Side-chain replacements in an antibody Fv directed at CspA

A lone tryptophan, set in a β-strand among phenylalanines and lysines, distinguishes the site considered here on the bacterial cold shock-like protein CspA. The binder is an antibody Fv, whose heavy and light chain residues are marked HC and LC and numbered sequentially along each chain. All structures, and all judgements of whether binding rises, falls or holds, are computed rather than measured.

Target sequence: MPSGTVKWFNDAKGFGFIQPDGGGADAFAHFSAIQAEGFKTLKEGARVEFELAEGAKGMMAMNIRPDPNTDTQAETSASPTAETGP

Starting design: VH: QVQLVESGGGVVRPGRSLRLSCAASGFLSILDFINWVRQAPGKGLEWVAYISLLDNAIYYRDSVKGRFTISRDDSKNTLYLQMNSLRTEDTAVYYCARVGITWDNGDDYYVGMDVWGLGTTVTVSS VL: DIVMTQSPLSLSVTPGEPASISCRSSQSVRVPKEYSLLDWYLQKPGHSPQLLIYLASNRFSGVPDRFSGSGSGTEYTLKISRVEAEDVGVYYCMQNYDRRYTFGQGTKLEIK

Backbone model:
Amino acid sequence: MPSGTVKWFNDAKGFGFIQPDGGGADAFAHFSAIQAEGFKTLKEGARVEFELAEGAKGMMAMNIRPDPNTDTQAETSASPTAETGP
Amino acid sequence: QVQLVESGGGVVRPGRSLRLSCAASGFLSILDFINWVRQAPGKGLEWVAYISLLDNAIYYRDSVKGRFTISRDDSKNTLYLQMNSLRTEDTAVYYCARVGITWDNGDDYYVGMDVWGLGTTVTVSS
Amino acid sequence: DIVMTQSPLSLSVTPGEPASISCRSSQSVRVPKEYSLLDWYLQKPGHSPQLLIYLASNRFSGVPDRFSGSGSGTEYTLKISRVEAEDVGVYYCMQNYDRRYTFGQGTKLEIK
Repeated sequence: MPSGTVKWFNDAKGFGFIQPDGGGADAFAHFSAIQAEGFKTLKEGARVEFELAEGAKGMMAMNIRPDPNTDTQAETSASPTAETGP
Repeated sequence: QVQLVESGGGVVRPGRSLRLSCAASGFLSILDFINWVRQAPGKGLEWVAYISLLDNAIYYRDSVKGRFTISRDDSKNTLYLQMNSLRTEDTAVYYCARVGITWDNGDDYYVGMDVWGLGTTVTVSS
Repeated sequence: DIVMTQSPLSLSVTPGEPASISCRSSQSVRVPKEYSLLDWYLQKPGHSPQLLIYLASNRFSGVPDRFSGSGSGTEYTLKISRVEAEDVGVYYCMQNYDRRYTFGQGTKLEIK
């Protein structure tokens, strides 16, 4: 089960990227792939678990959810503006 | 290689309607976004409307909202812009343009409007 | 909407000399990790616009290396190191930050 860290997510666009653990190419994350009730977004630095799928333009993240093995130590971003989408 | 071809332009009186077509040749990715962009004579580029092929989200510029409608016909690989209640200020060349997104080299980056049609001219005059 | 302001609006350049065009946004178009969602387009006379620069500094495929982009936050610059006759046209910046795209007013480049 791949895990990784949200690199960034733009609420205005409804997408962003996840950096998988262990390196490798970033995975595209569309808001529709987020497993959450209510407003679907990701915070920079959040730890997530997801499935990888190979798309025509690169790797895609599917079924994105909070990583159950993490106590959210990564939720704080270095930039205070990272979570202030529209 | 994707190509976009607009059609349906013409000369109409204010208050009338036109339907523009944007036909794609080649494969559009589900991650592509299709835009209508217009250019009034002697003026700059102005974004008009947008559709996401992934989630079918549609957005319009405020001045056309309620008058213009995007629709799709997947069997013809074609997008339409229905323009109702046309005004003289809608006179322009109308382009359709694709926003492509790619990250295939390991970088997370976003490509802008990388495919443009040749445009179709709409003239609204009394 | 995010307002994009270009300067200058018109530019007349001797062939072989450099040119510089500025674009300012009314708010930051940067996402974290220093990615700026700012494009540059060229519309040659009688033609459709064409993409030159994406992500503020990346040249699109086939664009000559005399074109370069820079900037971050709200301030962006397109430079042409040596202007050629084929570079004439109108240059637009565009914010690609949200789904309600906005263009600058355009900068007309002419040859002296």

Each variant is made from, and compared with, the best design so far, called the template. The first template is the starting design, which cannot be placed reliably on the target.

The first variant combines HC W103Y in CDR-H3 with LC Y97P in CDR-L3, at positions with no assignable contacts yet. The pair probably impairs binding and is dropped. The pose remains uncertain, so contacts offer no explanation, and neither replacement can be blamed alone.

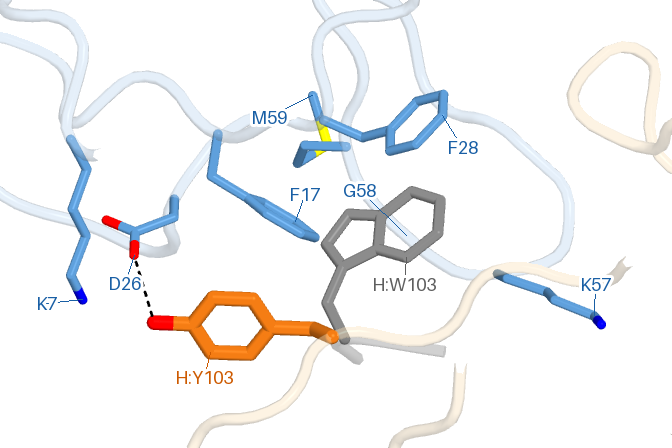
HC W103Y, with the old side chain in gray, the new one in orange and target residues, including F17, D26 and F28, in blue. Here and below, any dashes link polar atoms that lie close in one sampled model; the description keeps to bonds found in a majority of the models.

HC W103D exchanges the same tryptophan for a small acid. Relative to the template, it is predicted to weaken the association. No dependable pose emerges, although the loss of a broad aromatic surface is a plausible cause.

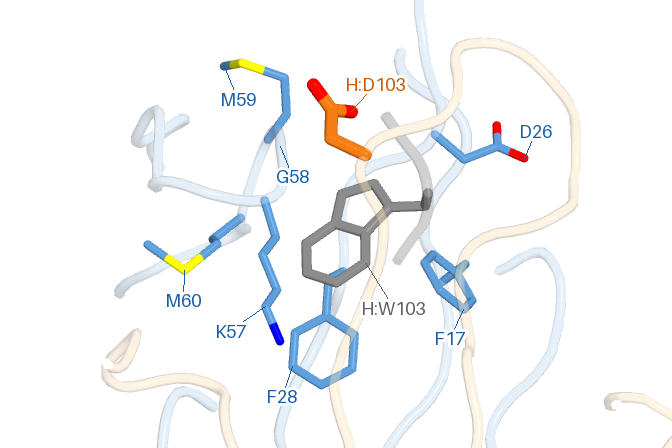
HC W103D beside target F17, D26, F28 and K57 to M60.

HC D108L + LC V31L puts leucine into both CDR-H3 and CDR-L1, again without known contacts to start from. The variant behaves in the model as a poorer binder. Its placement is also unresolved, the two effects cannot be separated, and the starting design stays.

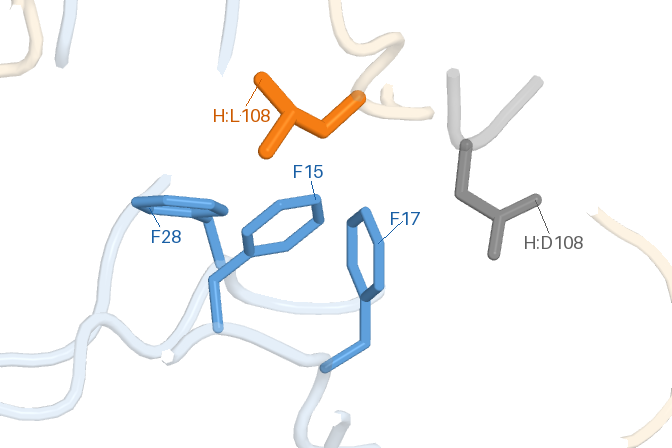
HC D108L with target F15, F17 and F28.

LC P32G removes a CDR-L1 proline whose partners are likewise undefined. The computed consequence for complex formation is a gain, and the variant becomes the template. The Fv now adopts a well-defined pose, in which the glycine only grazes target E44. So small a contact suggests that the benefit lies in the backbone, with glycine permitting a loop shape that proline forbids.

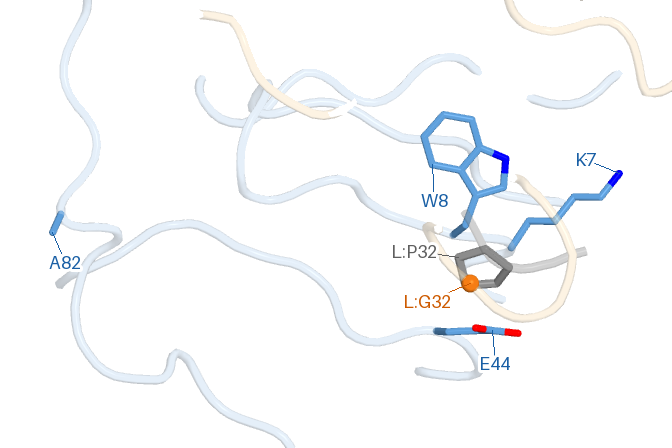
LC P32G with target K7, W8, E44 and A82.

HC W103Y is next made alone. In the template, the tryptophan lies against target F17, F28, K57, G58 and M59 and hydrogen-bonds to the backbone of D26 and M59. The replacement probably impairs binding. Tyrosine retains only K57 and G58, and the pose shifts, with losses that include the HC I101 backbone bond to target K57 and the HC Y109 contact with target W8. The smaller ring apparently cannot span the surface that the indole covers.

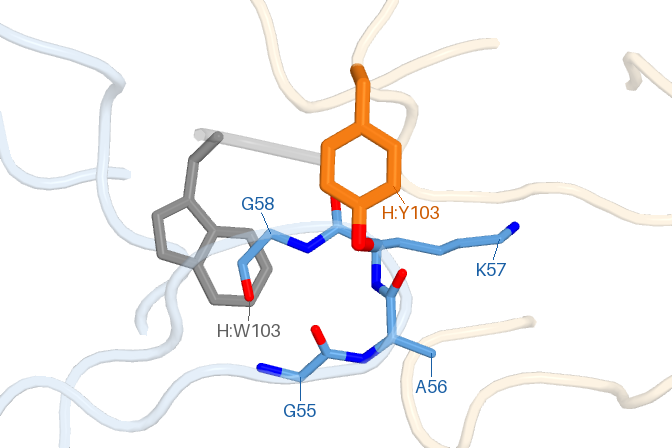
HC W103Y with target G55, A56, K57 and G58.

LC G32K places a long, charged side chain where glycine skims target E44. Relative to the template, the predicted association is much weaker, and the defined pose is lost. Although lysine could in principle pair with E44, both it and proline fare worse than glycine, which suggests a need for flexibility or minimal bulk.

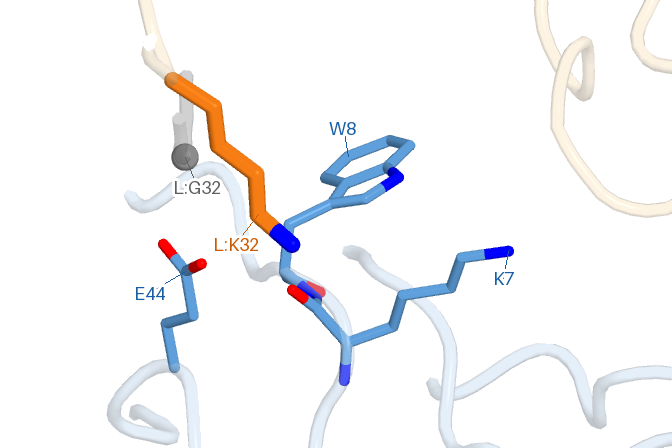
LC G32K with target K7, W8 and E44.

LC R100H alters a CDR-L3 arginine that has no lasting contact with the target. The variant is modelled as a binder equivalent to the template and is not kept. Histidine finds no partner either. Elsewhere, gains such as a hydrogen bond from LC Y35 to target K7 may offset losses such as HC Y109 packing against that lysine.

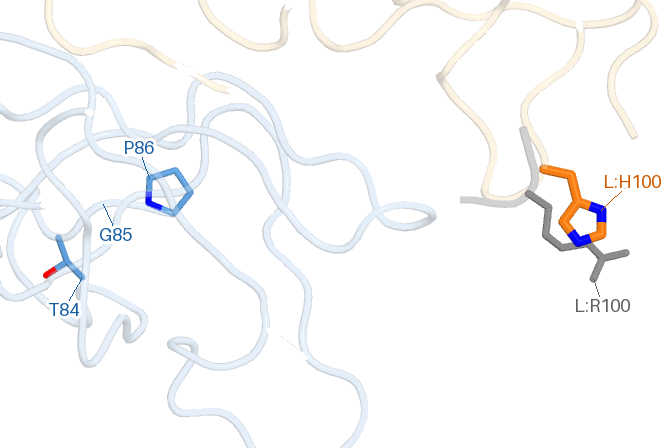
LC R100H with target T84, G85 and P86.

HC L31F + HC W103Y changes two residues that both rest against target F28, the leucine reaching it from CDR-H1. The expected result is a loss of binding. No reliable pose remains. Since the tyrosine is unfavorable by itself, the pair says little about phenylalanine at HC 31.

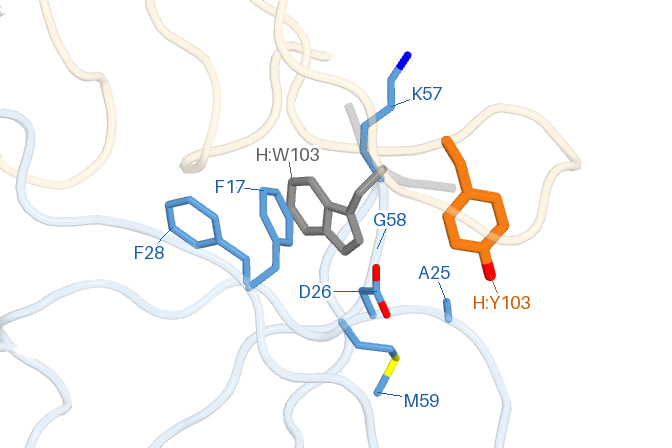
HC W103Y with target residues including F17, D26, F28 and K57.

HC D107Q replaces a CDR-H3 aspartate that only brushes target K7. It probably makes little difference to binding, and the template stands. Glutamine forms a hydrogen bond to K7, but HC Y109 loses its contact with that lysine and HC Y60 its contact with target P86, so the changes may cancel.

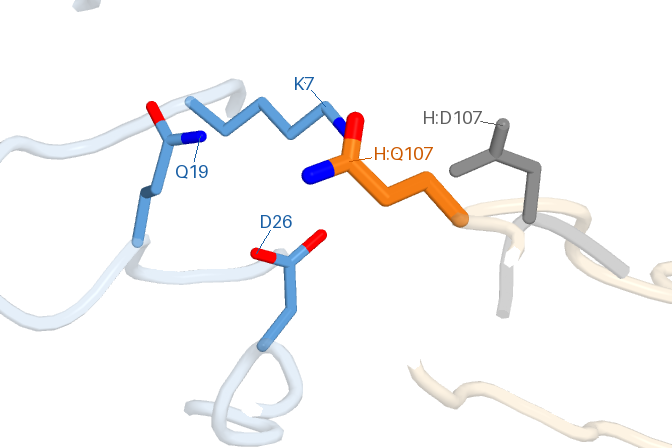
HC D107Q with target K7, Q19 and D26.

HC I101W enlarges a CDR-H3 residue whose side chain meets target F15 and whose backbone hydrogen-bonds to target K57. Compared with the template, it weakens the computed association. The Fv can no longer be placed with confidence, perhaps because the indole is too large for the space beside F15.

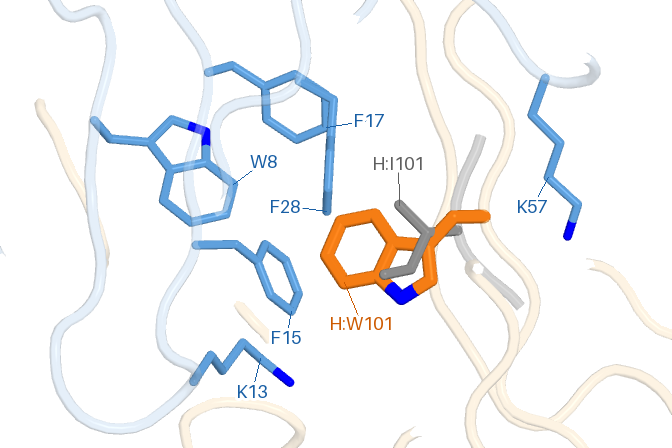
HC I101W with target W8, K13, F15, F17, F28 and K57.

HC D55I + HC I101W joins that replacement to one in CDR-H2, where the aspartate lightly touches target H30 and F31. This variant is predicted to be a severely compromised binder, without a settled pose. The deficit exceeds that of HC I101W alone, suggesting that losing the polar group near H30 adds a cost, at least in this background.

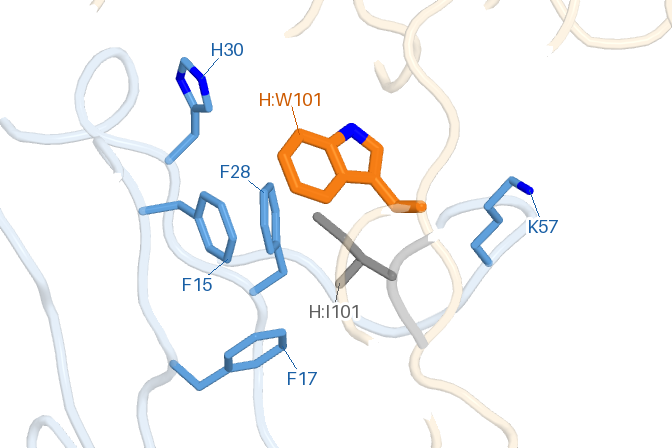
HC I101W with target F15, F17, F28, H30 and K57.

LC Y35R concerns the CDR-L1 tyrosine that lies against W8, the target's tryptophan. Its modelled effect on complex formation is a loss, and the pose becomes uncertain. A likely reason is that arginine gives up a contact between aromatic rings while bringing positive charge near target K7.

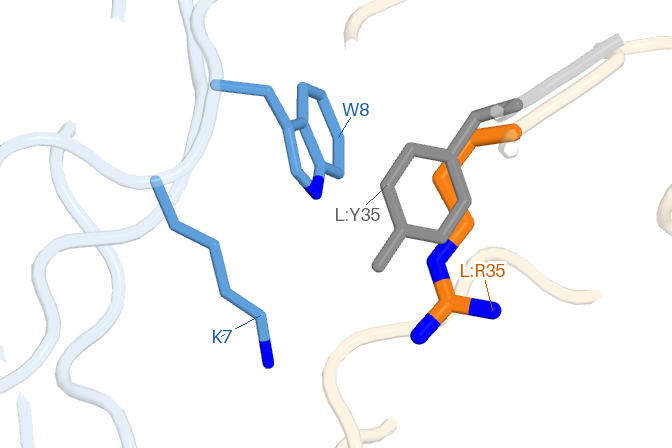
LC Y35R with target K7 and W8.

HC L54I + LC Y97L changes a CDR-H2 leucine in contact with target H30 and a CDR-L3 tyrosine whose backbone bonds to target N10. The pair probably leaves binding about the same and is not retained. Both interactions survive, although the pose shifts and HC Y109 leaves target W8. The tolerance is plausible, since isoleucine resembles leucine and a backbone bond need not depend on the ring.

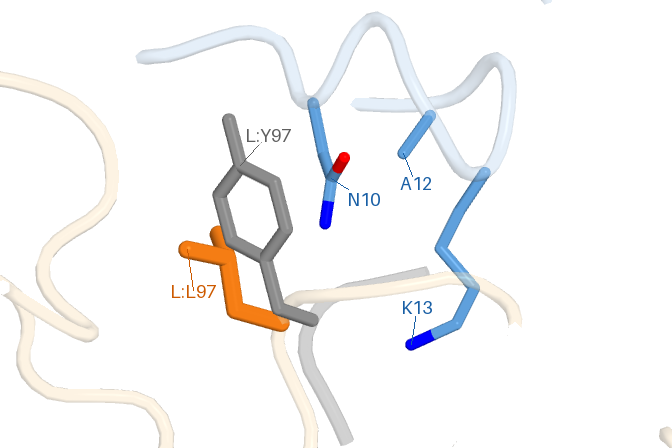
LC Y97L with target N10, A12 and K13.

HC D107T + HC D108A removes adjacent acids from CDR-H3, the first marginally touching target K7 and the second lacking a steady partner. Relative to the template, the pair strengthens the predicted association, and both replacements are carried forward. Threonine only grazes target K7 and D26, whereas alanine sits against F17 and D26 and bonds to D26 through its backbone. In the shifted pose, HC G106 gains a main-chain bond with D26 and HC L54 reaches target F28, while HC I101 leaves F15 and HC W103 leaves F17. Removing negative charge may let the loop approach the acidic D26, although neither replacement is tested alone.

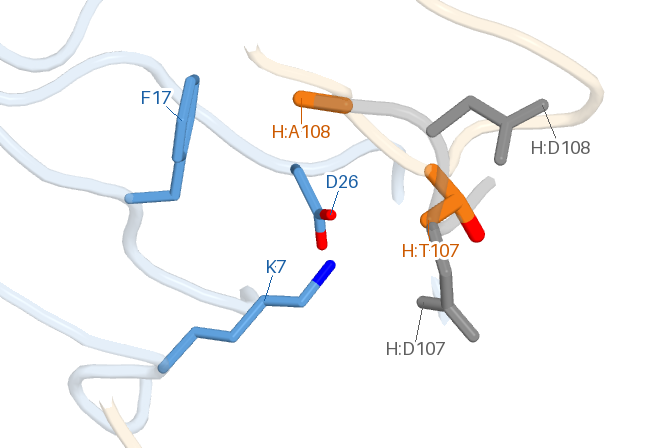
HC D107T + HC D108A with target K7, F17 and D26.

HC W103Y + HC T107R alters that lightly engaged threonine together with the tryptophan, which now bonds to the backbone of target D26 and covers F28, K57 and G58. The variant behaves computationally as a far poorer binder. It has no dependable pose, and the arginine's share of the effect is unknown.

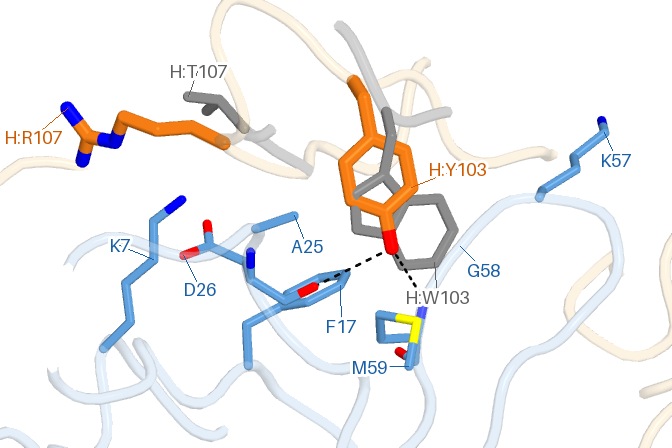
HC W103Y + HC T107R with target residues including K7, F17, D26 and K57.

HC W103Y alone changes the same tryptophan while leaving the threonine in place. The predicted consequence is a large loss of binding, again with no defined pose. Tyrosine is thus sufficient for a large penalty, probably because it cannot reproduce the indole's combination of broad packing and a hydrogen bond to the target backbone.

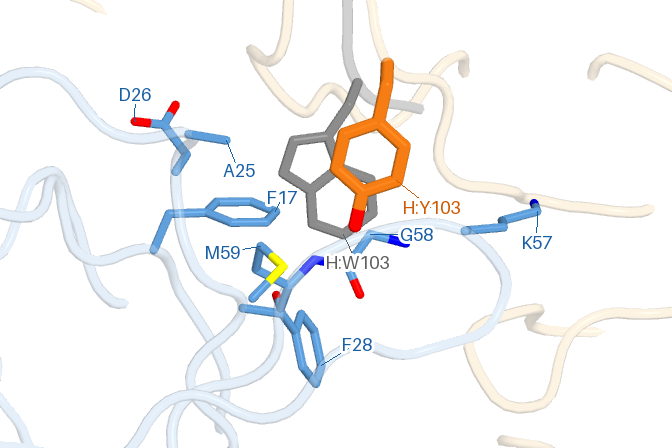
HC W103Y with target F17, A25, D26, F28 and K57 to M59.

LC N96F replaces a CDR-L3 asparagine whose backbone hydrogen-bonds to target K13. It probably impairs binding severely, and the placement becomes unreliable. The backbone contact does not explain this by itself, but a bulky nonpolar ring may distort the loop or crowd the lysine.

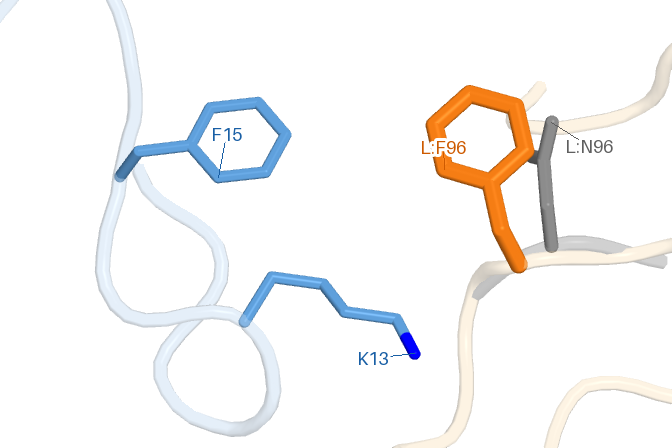
LC N96F with target K13 and F15.

HC V99D introduces an acid at the base of CDR-H3, where valine has no persistent target contact. Relative to the template, it greatly strengthens the modelled association and is kept. The aspartate itself only just reaches target K13, but HC F33 and HC Y50 now close against that lysine and HC I101 regains target F15, while the LC N96 bond to K13 is lost. The negative charge plausibly helps the lysine settle among the binder's aromatic rings.

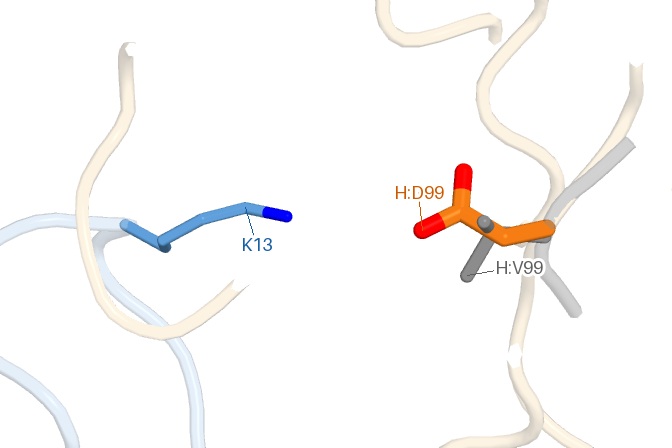
HC V99D with target K13.

The best design overall is therefore HC V99D + HC D107T + HC D108A + LC P32G. It is predicted to bind far better than the starting design, and its interface is modelled with confidence.

Final design: VH: QVQLVESGGGVVRPGRSLRLSCAASGFLSILDFINWVRQAPGKGLEWVAYISLLDNAIYYRDSVKGRFTISRDDSKNTLYLQMNSLRTEDTAVYYCARDGITWDNGTAYYVGMDVWGLGTTVTVSS VL: DIVMTQSPLSLSVTPGEPASISCRSSQSVRVGKEYSLLDWYLQKPGHSPQLLIYLASNRFSGVPDRFSGSGSGTEYTLKISRVEAEDVGVYYCMQNYDRRYTFGQGTKLEIK

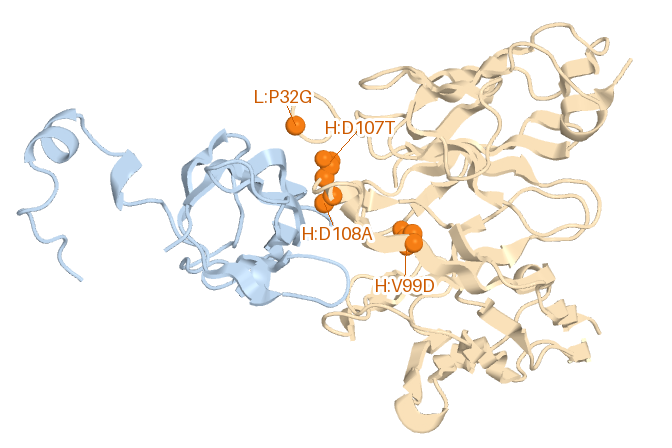
The whole final complex, with the target in pale blue, the binder in pale orange and the side chains that differ from the start as orange spheres.

The predictions favor a binder that covers this target's aromatic face with nonpolar side chains of suitable size. Tryptophan at HC 103 spans target F28, K57 and G58 and bonds to the D26 backbone, isoleucine at HC 101 meets F15, F17 and F28, and tyrosine at LC 35 lies against K7 and W8. Around that face they favor complementary charge. An acid at HC 99 suits target K13, which is surrounded by HC F33, HC Y50, HC Y110 and LC Y101, while small neutral residues at HC 107 and 108, taken together, suit the approach to target D26. HC D32 forms a salt bridge with target K57, although no variant tests it, and HC D55 hydrogen-bonds to target H30. At LC 32, glycine is preferred to proline or lysine.

The changes to avoid, by the same predictions, are tyrosine or aspartate at HC 103, large rings at HC 101 or LC 96, and arginine at LC 35. Histidine at LC 100, glutamine at HC 107, and isoleucine at HC 54 paired with leucine at LC 97 appear to be tolerated without benefit.